# Nanobody substitutions against a DUF2383 domain-containing protein

The site on this target, a DUF2383 domain-containing protein from Gammaproteobacteria, posed a mixed chemical problem. Its helices presented leucines and aromatic rings close to aspartates, arginines and glutamines, so a binder had to cover a greasy surface while accommodating charges of both signs.

Target sequence: MGILRSAQQVALQELHQLAQESVDHYRDSAEFVDDSTAAQLFKRIADQRASLVANVAQAIRETGDLPAAPDADRETGEQLLHRLHAWFTADQTQDVLQQRLQAEEDLATALAENASDASDPAFQALHDQFATQISGTVQTLKQAIKS

Starting nanobody (VHH): QVQLVESGGGLVQPGGSLRLSCAASGFSISGGRYNAVGWFRQAPGQGLEAVAAILGRGGLTYYADSVKGRFTISRDNSKNTLYLQMNSLRAEDTAVYYCAALIIDYSSGGRLFEYWGQGTLVTVSS

Modelled complex:
Amino acid sequence: MGILRSAQQVALQELHQLAQESVDHYRDSAEFVDDSTAAQLFKRIADQRASLVANVAQAIRETGDLPAAPDADRETGEQLLHRLHAWFTADQTQDVLQQRLQAEEDLATALAENASDASDPAFQALHDQFATQISGTVQTLKQAIKS
Amino acid sequence: QVQLVESGGGLVQPGGSLRLSCAASGFSISGGRYNAVGWFRQAPGQGLEAVAAILGRGGLTYYADSVKGRFTISRDNSKNTLYLQMNSLRAEDTAVYYCAALIIDYSSGGRLFEYWGQGTLVTVSS
């Protein structure tokens, strides 16, 4: 038998990956935009999502599994983001907001397709929390694009 | 051993379309670690202008104002190839187009390197 994870563990790891990638991408977006209001919005969304990541990580540990390690590349990656930003003189804020909105809508779809066995209340509670955050974030991004 | 090789340049009429390719080797143009690839151009007598770029992780894209809505940057991860689809071409798009990459060498303590292709000529003329 080569498989070490239960169906519950696999579902939690997949949820963790979706949430963690979302945190990383919002933090990258915050480092890229010049507009301080947009940057602060991305940081707030990332922090909210990071709290969900922590909850999923705890649920993973309670199954006896280990969650993925934090992003060790963050500090070195910021210099690349700043160099990439310096390539362009035009304000990228509206384009980044629209790309984050599309990404959040895609995440909603991926989360709905990634539903697991409803008999696991811990997974279902985290899945519901994630879905609620995504819905609120979509509305927040839409409002930021209009302003 | 990072290499970037452009192709697809040529002569095209105003309003026409052209697709540039950049075959990358020595690194992955996508993935979870930091890198970025993009296109620059240099028109005769002008300085170098960034045209478009894509961030390796997450795939966030950036465009110069002069090309927004007309040009699309994309990648094919299975071929490790970057593309620039250029539509609604104008005379002012005439330039040598260069592929460029920003790569962090994590084994060297995180030094940032910048690599360039040799360029491909695009001429937009009636």

All structures were generated by a model and all effects on binding were predicted from them, with nothing measured. Residues are numbered sequentially along each chain, without an antibody numbering scheme. Each candidate carried two binder substitutions and was compared with the parent sequence, meaning the best design up to that point.

## Ala53Leu and Leu102Tyr

With Ala53Leu and Leu102Tyr in place, the binder was predicted to underperform the parent sequence. In CDR3, Leu102 had rested against the target's Leu80, Arg83, Leu84 and Trp87, of which tyrosine kept only Leu80 and Trp87. In CDR2, Leu53 retained alanine's contact with target Phe88 and also reached Leu84 and Trp87, while binder Ala36 lost target Leu84. The two larger side chains may have crowded the same patch, and neither was kept.

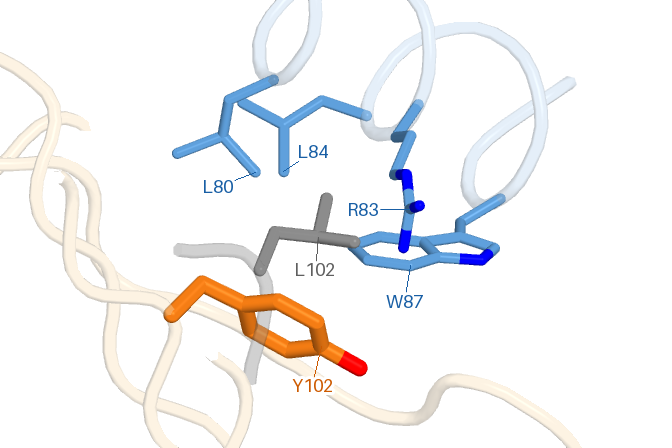
Leu102Tyr is shown beside target Leu80, Arg83, Leu84 and Trp87, with the old side chain gray, the new one orange and the target's residues blue. In every panel, a dashed line is a polar contact in that particular model; the text goes by what most predictions agree on, which may be fewer bonds.

## Arg33Leu and Tyr62Leu

Arg33Leu with Tyr62Leu seemed to help predicted binding. In CDR1, Arg33 gave up a salt bridge to target Asp73, and its replacement found no lasting partner. In CDR2, Leu62 touched the same target residues as tyrosine had: Phe32, Leu84, Phe88 and Gln92. A compact hydrophobic side chain may have fitted that largely nonpolar cluster more easily, but the contacts alone did not explain the gain. This candidate became the parent sequence.

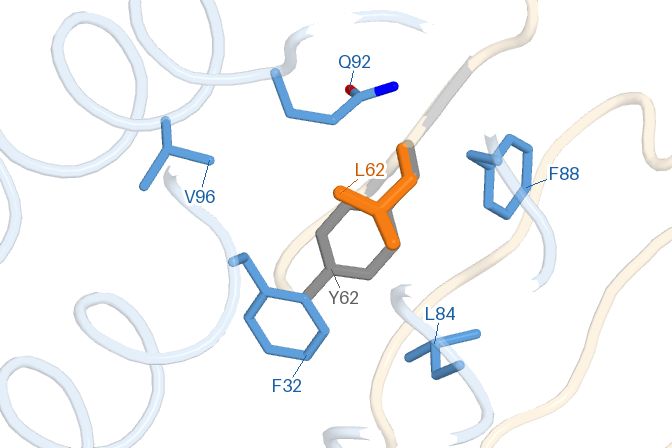
Tyr62Leu is shown among target Phe32, Leu84, Phe88, Gln92 and Val96.

## Tyr34Arg and Ala36Tyr

Against the parent sequence, Tyr34Arg with Ala36Tyr was computed to be weaker. In CDR1, Tyr34 had hydrogen-bonded to target Asp71 and Arg74 and lain against Gly77 and Leu81. Arginine kept Gly77 and formed a salt bridge with target Asp28, but brought its positive charge close to Arg74. Binder Tyr36 added target Leu80 to alanine's Leu84 contact. Meanwhile binder Arg57 lost its own bridge to Asp28, suggesting that the two binder arginines competed for one carboxylate. The pair was dropped.

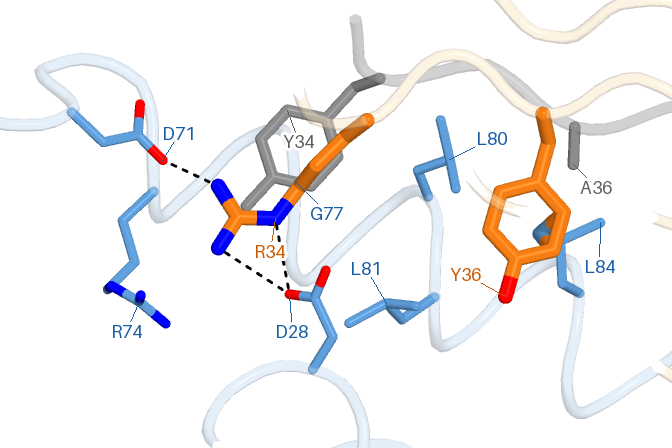
Tyr34Arg and Ala36Tyr are shown with target Asp28, Asp71, Arg74, Gly77, Leu80, Leu81 and Leu84.

## Arg57Ser and Leu60Ser

On this target, Arg57Ser with Leu60Ser was a large predicted impairment. In CDR2, Arg57 had formed salt bridges with target Asp28 and Asp71, and Leu60 had covered target Phe32, Val96 and Gln99. Ser57 only grazed target His25, and Ser60 hardly reached Gln99 and Arg100. Serine was probably too short to replace either the charged contacts or the nonpolar cover, and the parent sequence stayed.

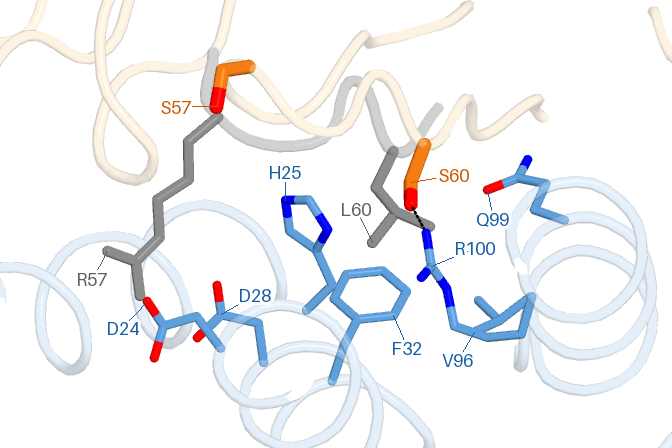
Arg57Ser and Leu60Ser are shown with target Asp24, His25, Asp28, Phe32, Val96, Gln99 and Arg100.

## Leu62Gln and Tyr106Asn

With Leu62Gln and Tyr106Asn in place, the modelled binder fell far short of the parent sequence. Gln62 still met target Phe32, Phe88 and Gln92 but lost Leu84. In CDR3, Tyr106 had leaned on target Asp73, which asparagine merely brushed. Placing a polar amide between aromatic rings may have cost hydration without a compensating hydrogen bond. Both substitutions were discarded.

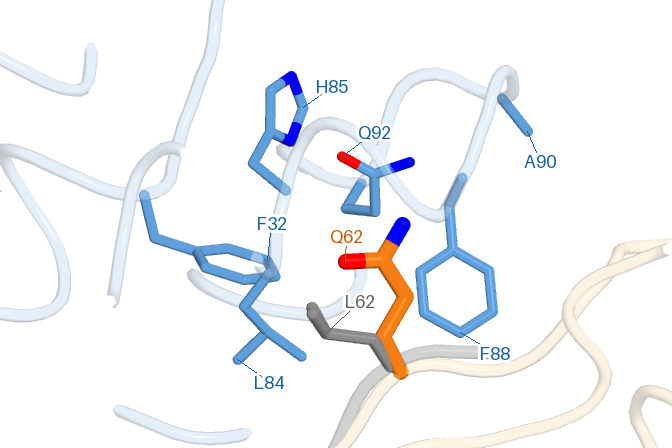
Leu62Gln is shown among target Phe32, Leu84, His85, Phe88, Ala90 and Gln92.

## Leu33Gly and Arg57Asn

Leu33Gly with Arg57Asn seemed to help binding in the model. Binder position 33 had no stable target contact before or after. Arg57 had paired with target Asp28 and Asp71, but at the price of sitting near the target's positive Arg74. Neutral Asn57 instead hydrogen-bonded to Asp28 and made a backbone hydrogen bond with target His25.

Nearby, binder Tyr34 regained a hydrogen bond to target Asp28, and binder Gly59 gained a backbone hydrogen bond with target Arg100, although some contacts with target Leu84 and Gln99 disappeared. A neutral network may have suited this mixed-charge edge better than arginine did, though a contribution from glycine's flexibility could not be excluded. Both substitutions were carried into the new parent sequence.

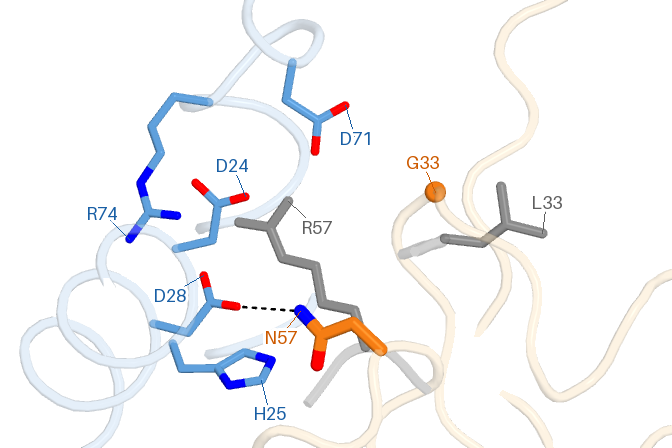
Arg57Asn and Leu33Gly are shown with target Asp24, His25, Asp28, Asp71 and Arg74.

## Leu62Asp and Tyr106Ile

Compared with the parent sequence, Leu62Asp with Tyr106Ile gave far weaker predicted binding. Asp62 lost target Phe32 and Leu84 and put a negative charge near target Asp95. Ile106 lost tyrosine's faint touch on target Thr76, and binder Tyr34 lost its hydrogen bonds to target Asp28 and Arg74. A carboxylate in greasy surroundings, next to another acid, was a plausible cause. The pair was not retained.

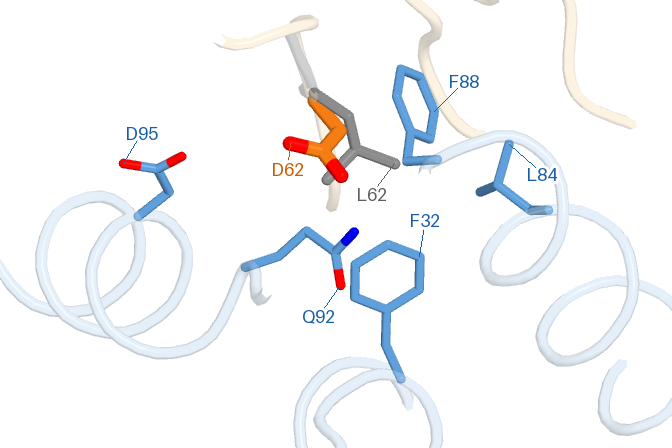
Leu62Asp is shown among target Phe32, Leu84, Phe88, Gln92 and Asp95.

## Leu62Trp and Ala101Pro

Leu62Trp with Ala101Pro was expected to impair binding severely. Leu62 had nestled among target Phe32, Leu84, Phe88 and Gln92, while Ala101 in CDR3 had only skimmed target Trp87. The candidate could not be placed reliably on the target, so its new contacts were unknown. Tryptophan may have been too bulky, or proline may have distorted the base of CDR3. The parent sequence stood.

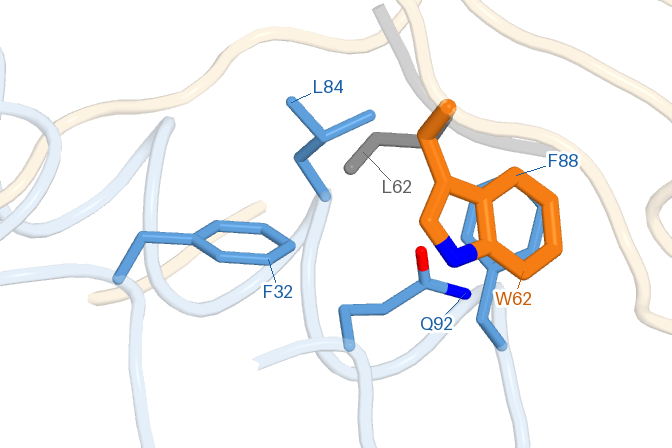
Leu62Trp, laid onto the earlier design's pose, is shown with target Phe32, Leu84, Phe88 and Gln92.

## Ala36Val and Leu60His

Carrying Ala36Val and Leu60His, the binder was predicted to underperform the parent sequence by a wide margin. Ala36 had touched target Leu84, and Leu60 had lain across target Phe32 and Val96. No trustworthy bound arrangement emerged, so contacts could not explain the loss. A branched residue may not have fitted at 36, or a polar ring may have been a poor substitute for leucine at 60. Neither was adopted.

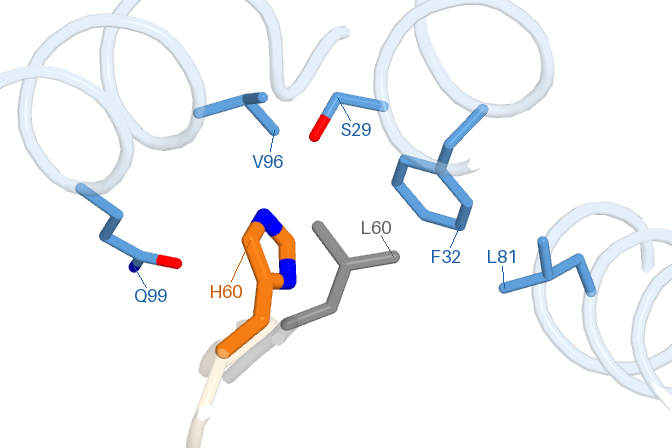
Leu60His is shown with target Ser29, Phe32, Leu81, Val96 and Gln99.

## Tyr106His and Glu114Phe

Tyr106His with Glu114Phe seemed to hurt computed binding. His106, like tyrosine, scarcely reached target Thr76. Farther along CDR3, Phe114 exchanged glutamate's salt bridge to target Arg83 for contact with Trp87. Binder Ala100 lost that same tryptophan, and binder Leu102 lost target Leu84. The new ring may therefore have displaced existing packing while sacrificing a charge pair. The candidate was set aside.

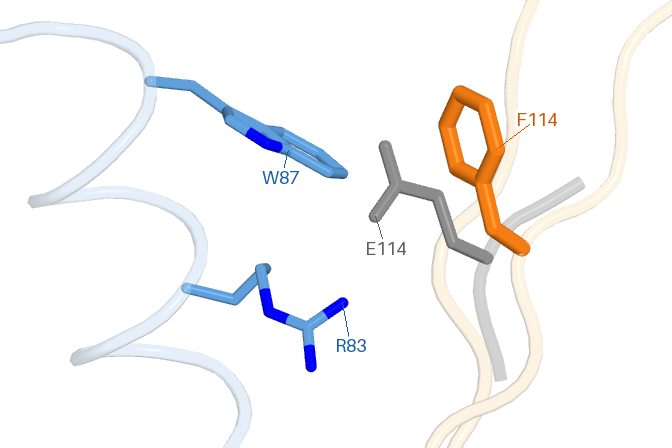
Glu114Phe is shown beside target Arg83 and Trp87.

## Leu102Phe and Glu114Met

Relative to the parent sequence, Leu102Phe with Glu114Met was modelled as far weaker. Leu102 had spanned target Leu80, Arg83, Leu84 and Trp87, and Glu114 had paired with Arg83. The candidate's position on the target was too uncertain to assign contacts. Methionine could not supply the negative charge, and a rigid ring may have fitted poorly at 102, but their effects could not be separated. Both were dropped.

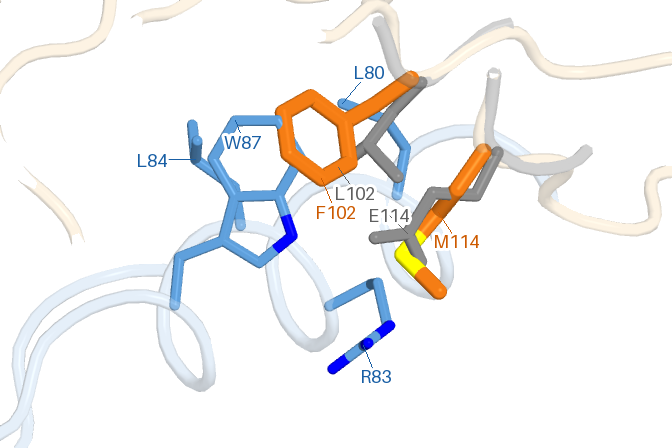
Leu102Phe and Glu114Met, laid onto the earlier design's pose, are shown with target Leu80, Arg83, Leu84 and Trp87.

## Asn57Ser and Leu62Tyr

On the target, Asn57Ser with Leu62Tyr amounted to a large predicted impairment. Ser57 lost asparagine's hydrogen bonds with target His25 and Asp28, keeping just a glancing touch on His25. Tyr62 met the same target residues as leucine, but binder Gly59 lost its bond with target Arg100 and binder Leu60 lost target Phe32. Disruption of the polar network around CDR2 was a likely factor, perhaps compounded by the larger ring. The parent sequence was unchanged.

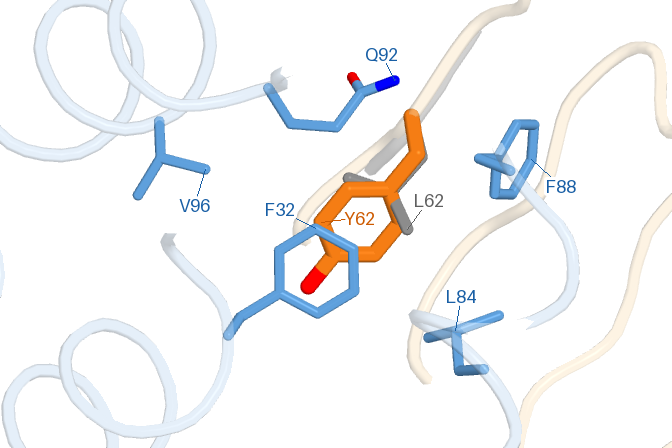
Leu62Tyr is shown among target Phe32, Leu84, Phe88, Gln92 and Val96.

## Val37Phe and Leu102Trp

With Val37Phe and Leu102Trp in place, the modelled binder trailed the parent sequence. Position 37 in CDR1 made no persistent target contact in either form. Trp102 kept target Leu80 but lost Arg83, Leu84 and Trp87, and binder Ala53 and Ala100 also parted from Trp87. As with tyrosine at 102, a larger side chain reached less of the helix, suggesting that shape mattered more than bulk. Neither substitution was kept.

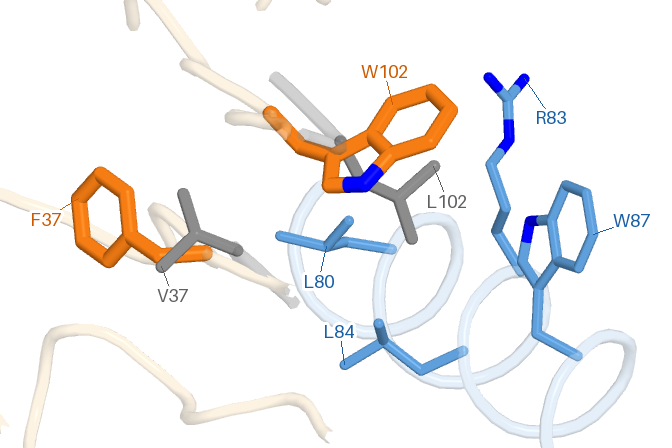
Leu102Trp and Val37Phe are shown with target Leu80, Arg83, Leu84 and Trp87.

## Asn35Phe and Gly59Asn

Asn35Phe with Gly59Asn seemed to hurt predicted binding. Position 35 in CDR1 remained in only marginal contact with target Leu80. Asn59 preserved the backbone hydrogen bond with target Arg100 and added contact with His25, but binder Leu55 and Asn57 lost their interactions with target Asp28. A side chain in place of glycine may have shifted CDR2 away from that aspartate. The pair was discarded.

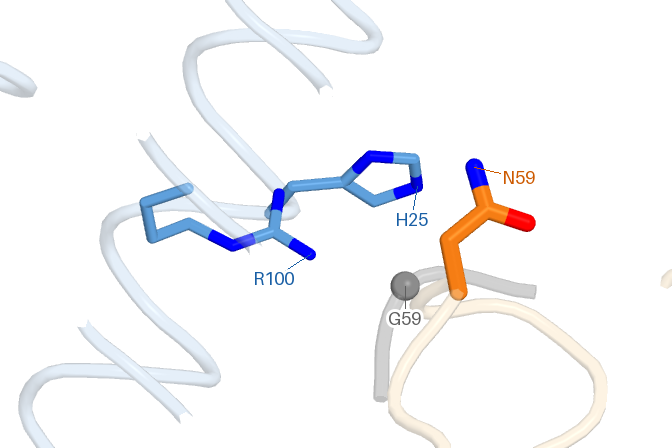
Gly59Asn is shown beside target His25 and Arg100.

## Leu55Pro and Leu112Ile

Against the parent sequence, Leu55Pro with Leu112Ile was computed to be much weaker. In CDR2, Pro55 kept target Leu81 and traded Asp28 for Leu84. In CDR3, Ile112 kept target Gln79 and Leu80 but lost Arg83. Binder Tyr34 also switched from target Asp28 and Arg74 to Asp71 and Asp73. Proline may have reshaped its loop, and isoleucine's earlier branch may have limited its reach. Neither was carried forward.

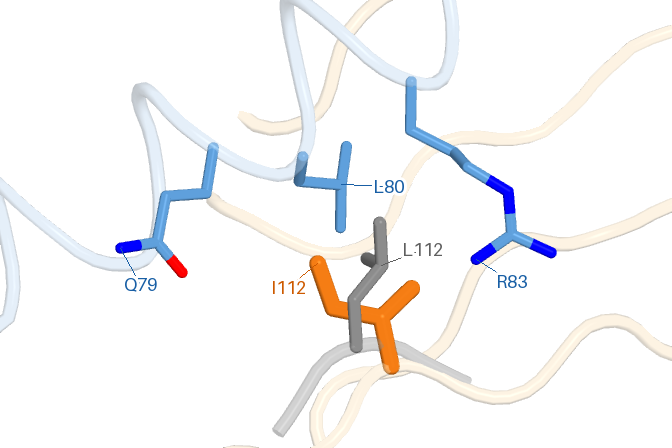
Leu112Ile is shown beside target Gln79, Leu80 and Arg83.

## Gly110Tyr and Leu112His

Gly110Tyr with Leu112His was a probable impairment, according to the model. In CDR3, Tyr110 settled against target Thr76 and Gln79, which glycine had only brushed. His112 hydrogen-bonded to the backbone of Gln79 but gave up target Leu80 and Arg83, and binder Leu102 lost target Leu84. The added peripheral contacts apparently did not repay the lost nonpolar packing, and the parent sequence remained.

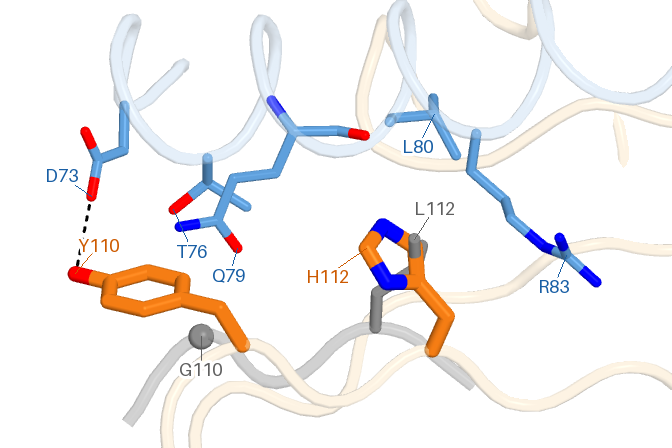
Leu112His and Gly110Tyr are shown with target Asp73, Thr76, Gln79, Leu80 and Arg83.

## The final design: Arg33Gly, Arg57Asn and Tyr62Leu

The best design overall was the candidate that introduced Leu33Gly and Arg57Asn, having inherited Tyr62Leu. It was predicted to bind far better than the starting nanobody, and its interface was modelled with confidence.

Final sequence: QVQLVESGGGLVQPGGSLRLSCAASGFSISGGGYNAVGWFRQAPGQGLEAVAAILGNGGLTLYADSVKGRFTISRDNSKNTLYLQMNSLRAEDTAVYYCAALIIDYSSGGRLFEYWGQGTLVTVSS

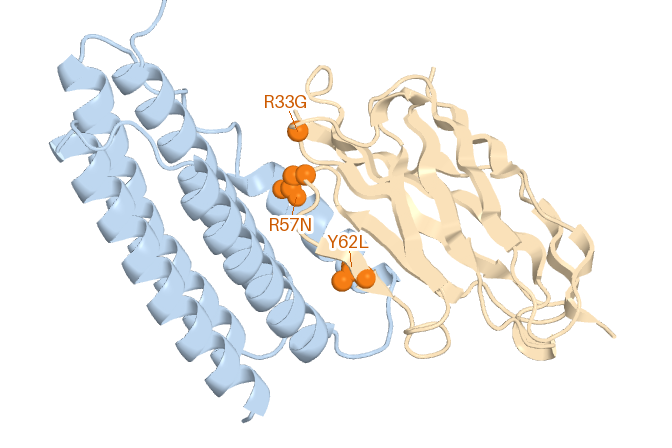
The whole final complex is shown with the target pale blue, the binder pale orange and the side chains that differ from the start as orange spheres.

## What this target wanted from a binder

Because substitutions came in pairs, preferences at single positions remained inferences. The predictions favored medium-sized aliphatic side chains over the target's hydrophobic face: binder Leu60 and Leu62 around target Phe32, and binder Leu102 and Leu112 around target Leu80 and Arg83. Binder Phe40 and alanines at 36, 50, 53 and 100 completed the cover of target Leu84, Trp87 and Phe88.

At the mixed-charge edge, the predictions favored neutral hydrogen bonding, with binder Tyr34 and Asn57 engaging target Asp28, and binder Leu55 and Gly59 retained alongside. The favored design also kept salt bridges from binder Glu114 to target Arg83 and from binder Lys68 to target Asp95, and needed no side chain at binder position 33.

The predictions disfavored candidates with aromatic rings at binder positions 62 or 102, polar replacements at 60, 62 or 112, serine at 57, proline at 55 or 101, or a nonpolar residue at 114. They also argued against placing a like charge beside target Arg74 or Asp95.